The target was a histidine kinase from Rhodobacterales, possibly a single domain of it.

Target sequence: MIDWNQVDELRSDMGDAFGEVVEVFLQEVDDALLRLSQQEVGPDMAADLHFLKGAALNLGFSSFAALCAEGETLANDGRAEQINLARVLGSYRDSRDAFLSGLARRAA

Starting minibinder sequence: EEKFLEELKKYVSDERAEKLYKLIKRMLNIILGEDQDVSFDELREILRKSKRPRIYRANFRRVLRRFFSNGDDVSEEEIEAILDLLFDA

Backbone model:
Amino acid sequence: MIDWNQVDELRSDMGDAFGEVVEVFLQEVDDALLRLSQQEVGPDMAADLHFLKGAALNLGFSSFAALCAEGETLANDGRAEQINLARVLGSYRDSRDAFLSGLARRAA
Amino acid sequence: EEKFLEELKKYVSDERAEKLYKLIKRMLNIILGEDQDVSFDELREILRKSKRPRIYRANFRRVLRRFFSNGDDVSEEEIEAILDLLFDA
């Protein structure tokens, strides 16, 4: 679900700014998911799913990234109605919870 | 890319400039959703084509303020100058 080696590498690179970068990431993902949930089903979903896939990979949200990649492919293939957005949102919620819990334990 | 790093050295030590450059590149990877293999110049081109430059600039400002919060002698005007380098050039 979370690639903690990626997370640790990012924390090392960001130093004291890591918390702000995490907040930016979470805000941008929340915004993109809100757009996906409010927009018409169609190929325009591909741009947000592409962003979500890439951002998720950068933070090691590997399970969430895989679902975003599936959604991006469906949107690009003209099959956007087959995107399981509820599963994408659920995977993000679970990954975010595991991520934040894991950060708290690693900081302690 | 290397020109950007050299400009950062006007504001902080060489060591701090290299750390700042790495931070900025990783931040670009995240906010643009791009692989770490994508070059800094490619990331800036993507950023220039973005439809959300004000939001990205605000996000970078927050991160830079945090980066400099622990005793660096860098003013808000200098932070805005760094943001100008990133977004305008």

No experiment stands behind these structures or binding outcomes; all are computed predictions.

The first mutant was Arg26Trp+Ile30Asn+Asn59Tyr. On binder helix 2, Arg26 lay against target Leu10 and Met14 and formed a salt bridge with Asp13, while Ile30 sat among target Leu10, Phe25, Asn58 and Leu59. On helix 4, Asn59 touched target Val24 and hydrogen-bonded to Glu28. I'd call the combination a heavy loser for predicted binding. It could not be placed reliably on the target. A polar amide in the largely hydrophobic site of Ile30 was a plausible cause, though the mutations were not separated.

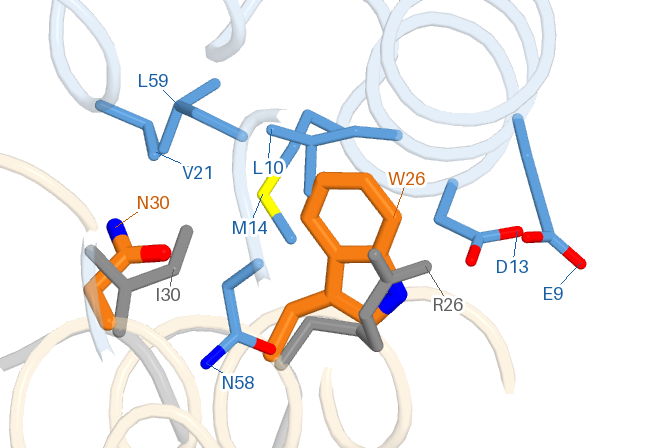
Ile30Asn and Arg26Trp laid onto the earlier pose, with old side chains gray, new ones orange, and target residues, including Leu10, Asp13, Met14 and Leu59, blue. Dashes in these pictures mark polar contacts in a single prediction; the description keeps to bonds found in a majority of the models.

Arg62Lys changed a helix 4 residue that formed salt bridges with target Glu20 and Glu23. For the modelled complex, this was an affinity-reducing change. Lys62 only grazed Glu20, and binder Val63 lost its contact with that glutamate. Positive charge alone seemed insufficient, probably because arginine's longer reach and broad guanidinium group let it span neighbouring carboxylates.

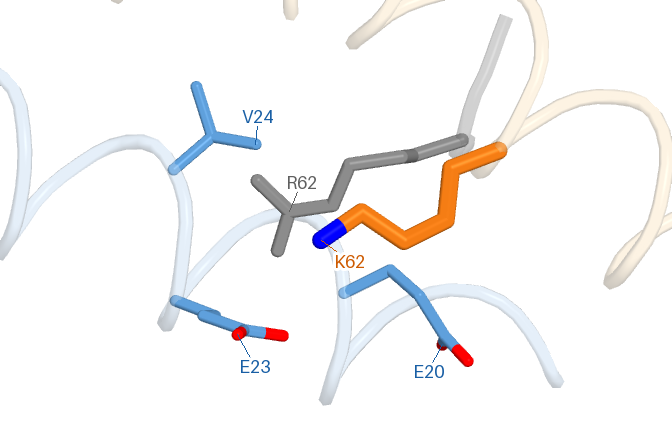
Arg62Lys beside target Glu20, Glu23 and Val24.

Arg26His replaced the arginine that covered target Leu10 and Met14 and paired with Asp13. Against the running best, it roughly tied on predicted affinity and was not kept. His26 touched the same residues and hydrogen-bonded to Asp13, which may have compensated for the salt bridge. Elsewhere, binder Lys22 stopped packing against target Asp13, Ile30 lost target Leu10, and Asn59 lost its hydrogen bond to target Glu28.

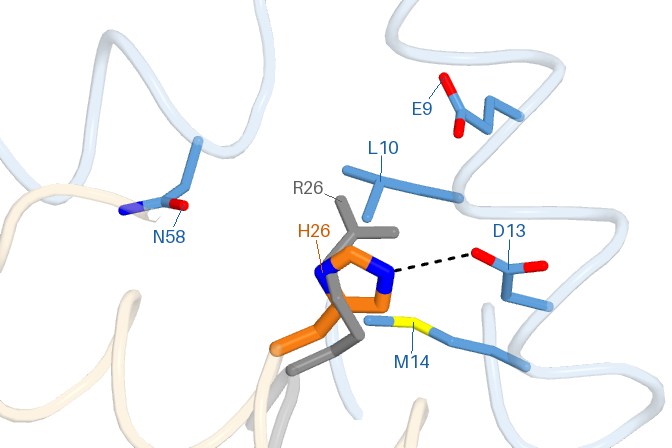
Arg26His with target Leu10, Asp13 and Met14.

Val63Tyr altered a helix 4 residue that rested on target Glu20 and Val21. I'd call it a loser for predicted binding, by a wide margin. No dependable bound structure emerged. The likely reason was size, since a space suited to valine might not admit a phenol ring without pushing the helices apart.

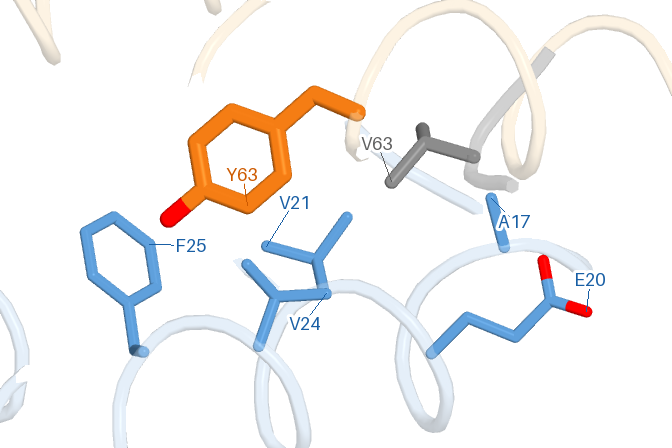
Val63Tyr near target Glu20, Val21 and Val24.

Arg66Lys came further along helix 4, where the arginine lay over target Ala17 and Glu20. In the complex, the change was predicted to be about affinity-neutral, and the running best stayed as it was. Lys66 retained those contacts and added target Asp16. The arginine had made no salt bridge here, so its guanidinium group was probably dispensable.

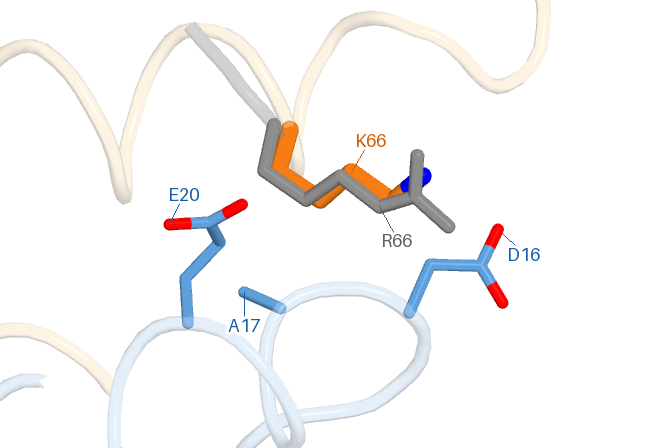
Arg66Lys alongside target Asp16, Ala17 and Glu20.

Gln36Asn shortened a binder loop residue that only brushed target Gln6 and Asn58. The mutant lost to the running best on computed affinity. Asn36 had no persistent contact with the target. Losing a methylene may have put the amide out of reach, although such faint contacts explained the result poorly.

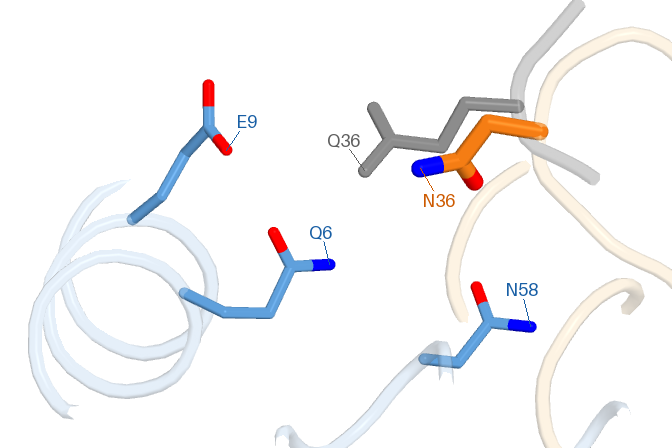
Gln36Asn with target Gln6, Glu9 and Asn58.

Asn59Tyr was then tried alone, replacing the asparagine that touched target Val24 and hydrogen-bonded to Glu28. I'd call it a heavy loser for expected binding in this background. The mutant had no trustworthy placement on the target, so no new contacts were available to explain the loss. It did show that Asn59Tyr could have contributed to the first mutant's result.

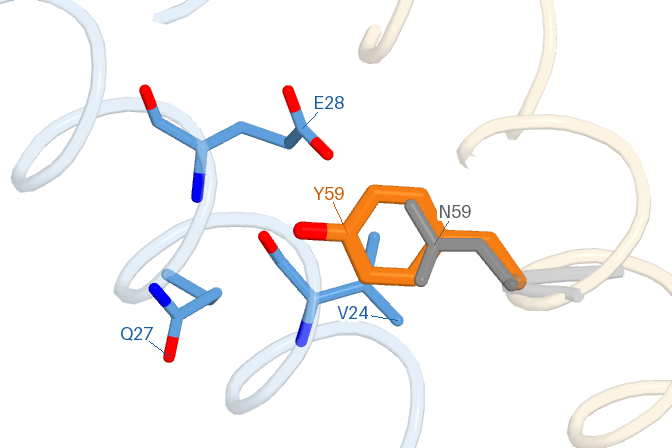
Asn59Tyr laid onto the earlier pose, near target Val24, Gln27 and Glu28.

Ile30Tyr+Glu34Val+Arg52Lys combined a helix 2 mutation with loop mutations. Ile30 had nestled against target Leu10, Phe25, Asn58 and Leu59, and Glu34 had made a backbone hydrogen bond to target Asn58. Arg52 had paired with target Glu28 while lying near the like charge of target Arg35. For the modelled complex, the set was strongly affinity-reducing. No reliable binding mode was found. Crowding by Tyr30 seemed likely, but the loop mutations could also have been responsible.

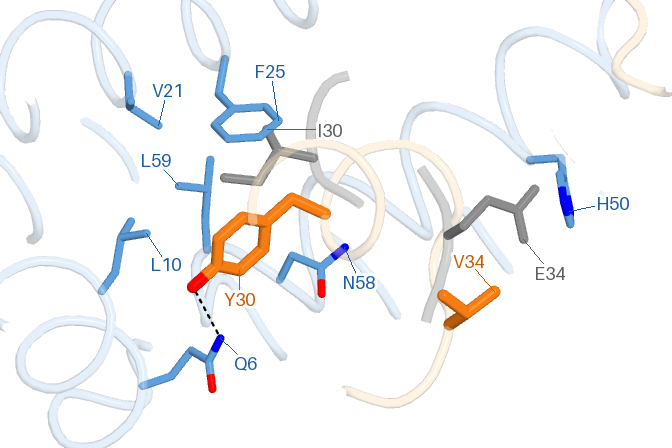
Ile30Tyr and Glu34Val among target Leu10, Phe25, Asn58 and Leu59.

Next was Leu32Asp+Glu34Thr+Val63Ile. Leu32, on helix 2, had skimmed target Phe51, Glu34 had its backbone bond to target Asn58, and Val63 had rested on target Glu20 and Val21. Against the running best, the mutant lost badly on predicted affinity. Its position on the target was uncertain. A carboxylate beside an aromatic ring, or extra bulk at position 63, could have been costly, but neither was isolated.

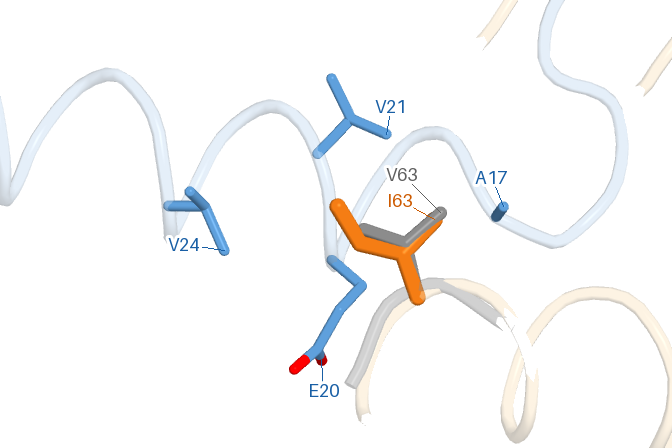
Val63Ile beside target Glu20, Val21 and Val24.

In Leu23Pro+Ile31Val+Phe67Tyr, the replaced leucine had packed against target Met14 from helix 2. Ile31, on the same helix, had lightly touched target Val24 and Phe51, and Phe67, on helix 4, had just reached target Ala17. I'd call this a loser for predicted binding. Pro23 only grazed target Asp13 and Met14, while Val31 settled on target Val24 and Tyr67 on target Met14 and Ala17. Binder Met27 moved from target Val24 to Met14, and binder Ile30 and Tyr56 gained target Val21 and Glu28, respectively, but Lys22 lost its salt bridge to target Asp13. Proline lacks the amide hydrogen that a helix uses, so distortion of helix 2 may have outweighed the added packing.

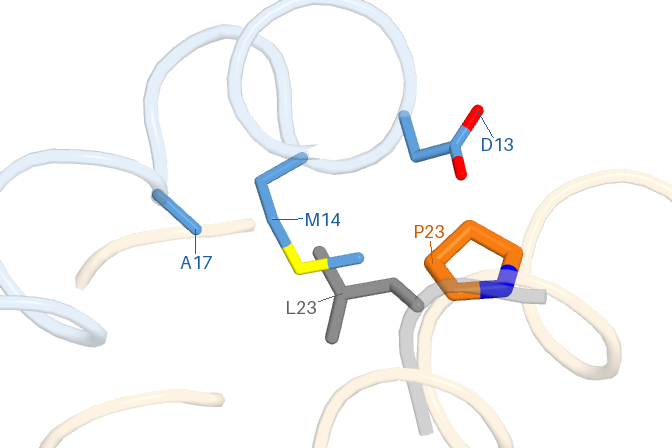
Leu23Pro near target Asp13, Met14 and Ala17.

Glu1Ser changed the binder's N-terminal residue, which had no lasting contact with the target. For the modelled complex, it was an affinity-enhancing change, and the mutant became the running best. Ser1 made no lasting contact either, so the interface did not explain the gain.

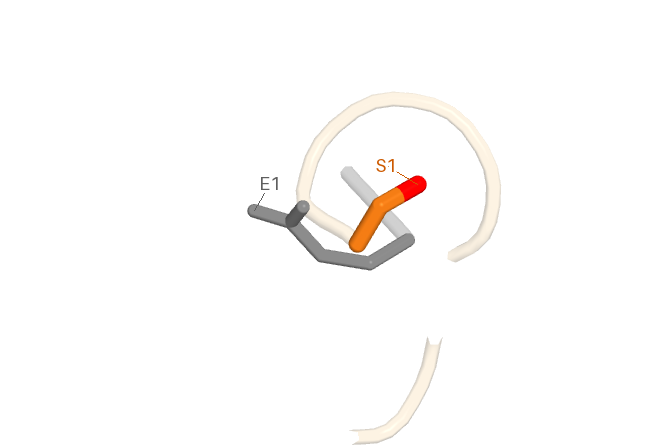
Glu1Ser, with no target residue close enough to be drawn.

Asn59Tyr+Arg66Ala+Phe67Tyr was made on the Ser1 design, entirely within helix 4. Asn59 had contacted target Val24 and Glu28, Arg66 had lain over target Ala17 and Glu20, and Phe67 had brushed target Ala17. Against the running best, the mutant won on predicted affinity, and all three mutations were carried forward. Tyr59 packed against both Val24 and Glu28 and preserved the hydrogen bond to Glu28. Ala66 still touched Ala17 and Glu20, while Tyr67 made only glancing contact with target Met14 and Ala17. Because Asn59Tyr alone had fared so poorly, its effect appeared to depend on the surrounding sequence. Perhaps the changes at 66 and 67 let the helix accommodate the ring, but Ser1 was also present, and no single mutation could be credited.

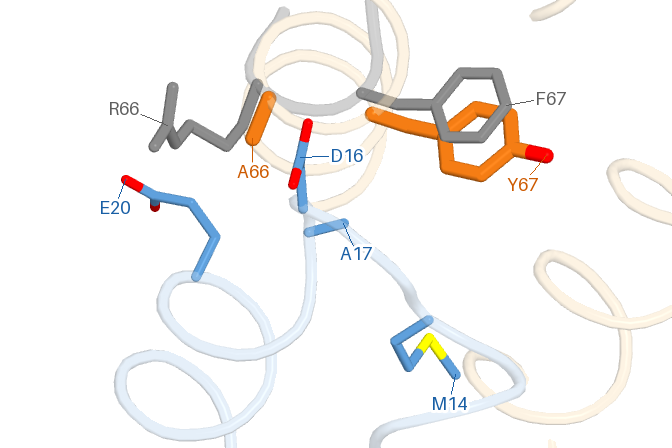
Arg66Ala and Phe67Tyr with target Met14, Asp16, Ala17 and Glu20.

Leu23Pro+Asn29Leu+Ile31Val returned to helix 2. Leu23 had leaned on target Met14, Asn29 had made a backbone hydrogen bond to target Asn58, and Ile31 had skimmed target Val24 and Phe51. I'd call it a heavy loser for computed binding. The binder shifted, leaving Pro23 and Leu29 without stable contacts and Val31 just reaching Asn58. Binder Lys22 and Arg26 lost target Asp13 and Leu10, respectively, while Arg52 found target Asp48. A proline-distorted helix could have loosened the original fit, and the new contacts apparently did not compensate.

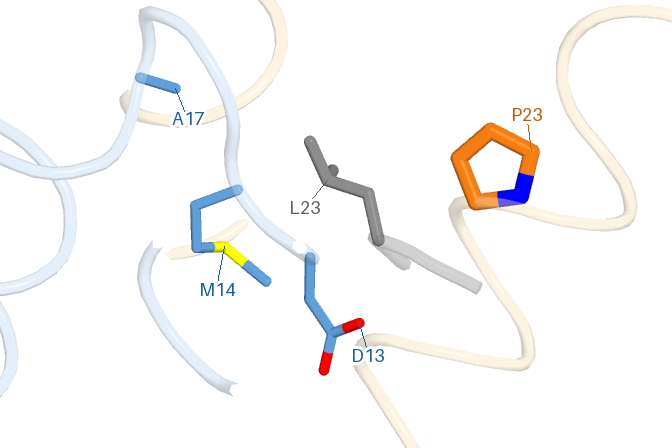
Leu23Pro with target Asp13, Met14 and Ala17.

Leu23Pro+Ile31Val+Ser69Lys again replaced the leucine on target Met14 and the isoleucine near target Val24 and Phe51, along with a helix 4 serine that grazed target Asp16. In the complex, this was predicted to be sharply affinity-reducing. In a displaced pose, Pro23 met target Asp13, Val31 met target Gly54, and Lys69 formed a salt bridge with target Glu20. Binder Lys22 again lost Asp13, and Arg26 lost target Leu10. The new ion pair was presumably a poor exchange for the original seating of helix 2.

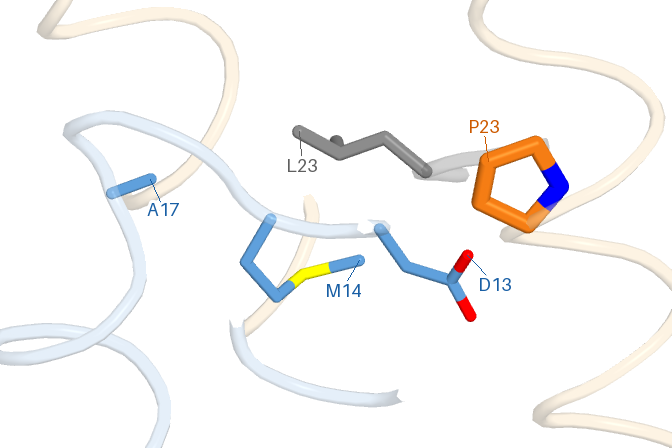
Leu23Pro beside target Asp13, Met14 and Ala17.

Leu23Pro+Ile31Val+Tyr59Arg joined the same helix 2 mutations to replacement of the tyrosine lying on target Val24 and Glu28. It lost heavily to the running best on expected affinity. The binder moved again, with Pro23 scarcely reaching target Asp13 and Met14, and Val31 against target Phe25. Arg59 touched target Phe51 and paired with Glu28, but approached the positive charge of target Arg35. Binder Met27 lost target Val24, and Asn29 lost its bond to target Asn58. Repulsion may have contributed, although every mutant carrying Leu23Pro+Ile31Val had lost, whatever accompanied it.

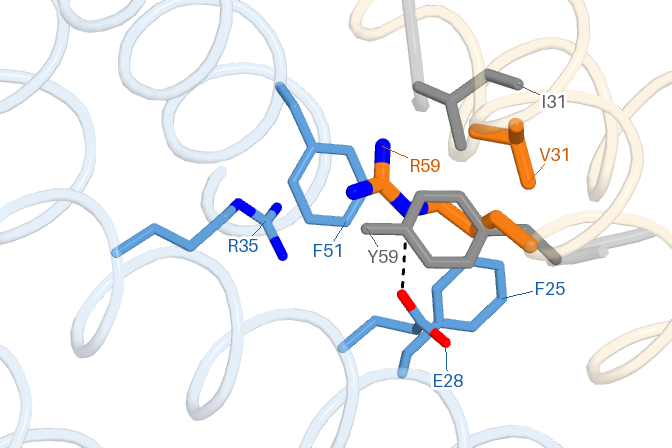
Tyr59Arg and Ile31Val, with the old binder laid onto the new pose, near target Phe25, Glu28, Arg35 and Phe51.

Arg62Tyr exchanged the arginine bridging target Glu20 and Glu23 for a neutral aromatic residue. I'd call it a loser for predicted binding, and a large one. No convincing bound arrangement remained. Together with the milder loss from lysine, this suggested that the acidic patch favored both the charge and the shape of arginine.

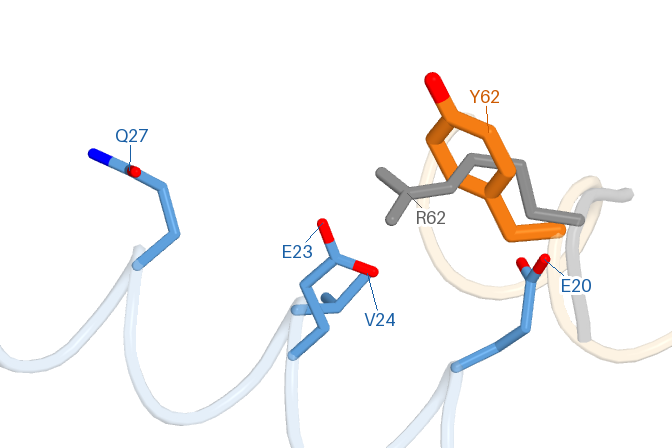
Arg62Tyr near target Glu20, Glu23, Val24 and Gln27.

Lys22Asn+Asn29Gln+Val63Asn involved both contacting helices. Lys22 had paired with target Asp13, Asn29 had its backbone bond to target Asn58, and Val63 had sat on target Glu20 and Val21. For the modelled complex, the combination greatly reduced affinity. The binder could not be positioned with confidence. Removing the lysine's charge and setting a polar amide against Val21 were both plausible causes, though neither was tested alone.

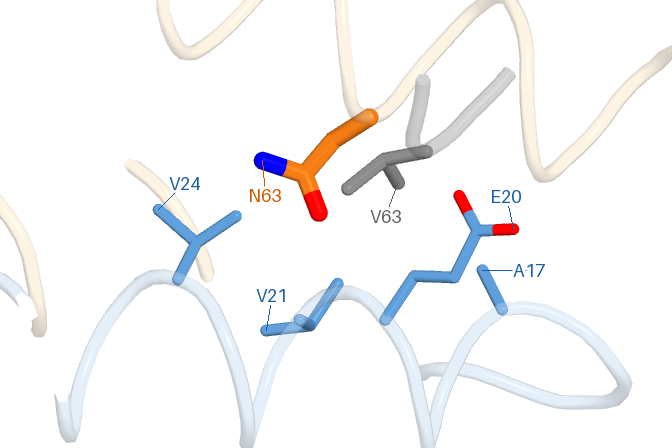
Val63Asn with target Ala17, Glu20, Val21 and Val24.

The best design overall carried Glu1Ser+Asn59Tyr+Arg66Ala+Phe67Tyr. It was predicted to bind far better than the starting design, and its interface was modelled with confidence.

Final sequence: SEKFLEELKKYVSDERAEKLYKLIKRMLNIILGEDQDVSFDELREILRKSKRPRIYRAYFRRVLRAYFSNGDDVSEEEIEAILDLLFDA

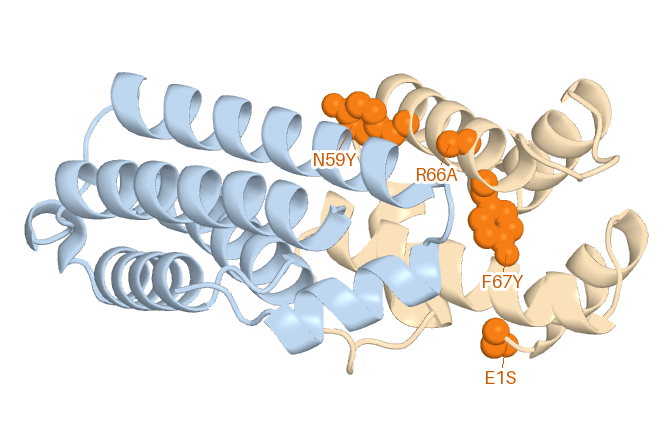
The whole final complex, with the target pale blue, the binder pale orange, and side chains that differ from the start as orange spheres.

The predictions favored a binder that covered the target's hydrophobic surface with helices 2 and 4 and met the surrounding acidic residues with positive side chains. On helix 2, this meant Leu23 on target Met14, Met27 on target Val21 and Val24, and Ile30 among target Leu10, Phe25 and Leu59. Binder Lys22 and Arg26 paired with target Asp13, though histidine served about as well at 26. Binder Asn29 and Glu34 held target Asn58 through backbone hydrogen bonds, and Arg52 paired with target Glu28. Most of these positions were mutated only in combination, and Met27 not at all, so their individual needs remained uncertain.

On helix 4, the clearest preferences were arginine at 62, facing target Glu20 and Glu23, and a compact hydrophobic residue, valine, at 63. Position 66 accepted lysine and, in combination, alanine. Tyrosine at 59, against target Val24 and Glu28, was favored only in the company of Ser1, Ala66 and Tyr67. The predictions argued against replacing Arg62, adding a ring at 63 or shortening Gln36. Less directly, they disfavored polar or bulky replacements for Ile30, proline within helix 2, and new contacts gained at the cost of that helix's fit against target Leu10, Asp13 and Met14.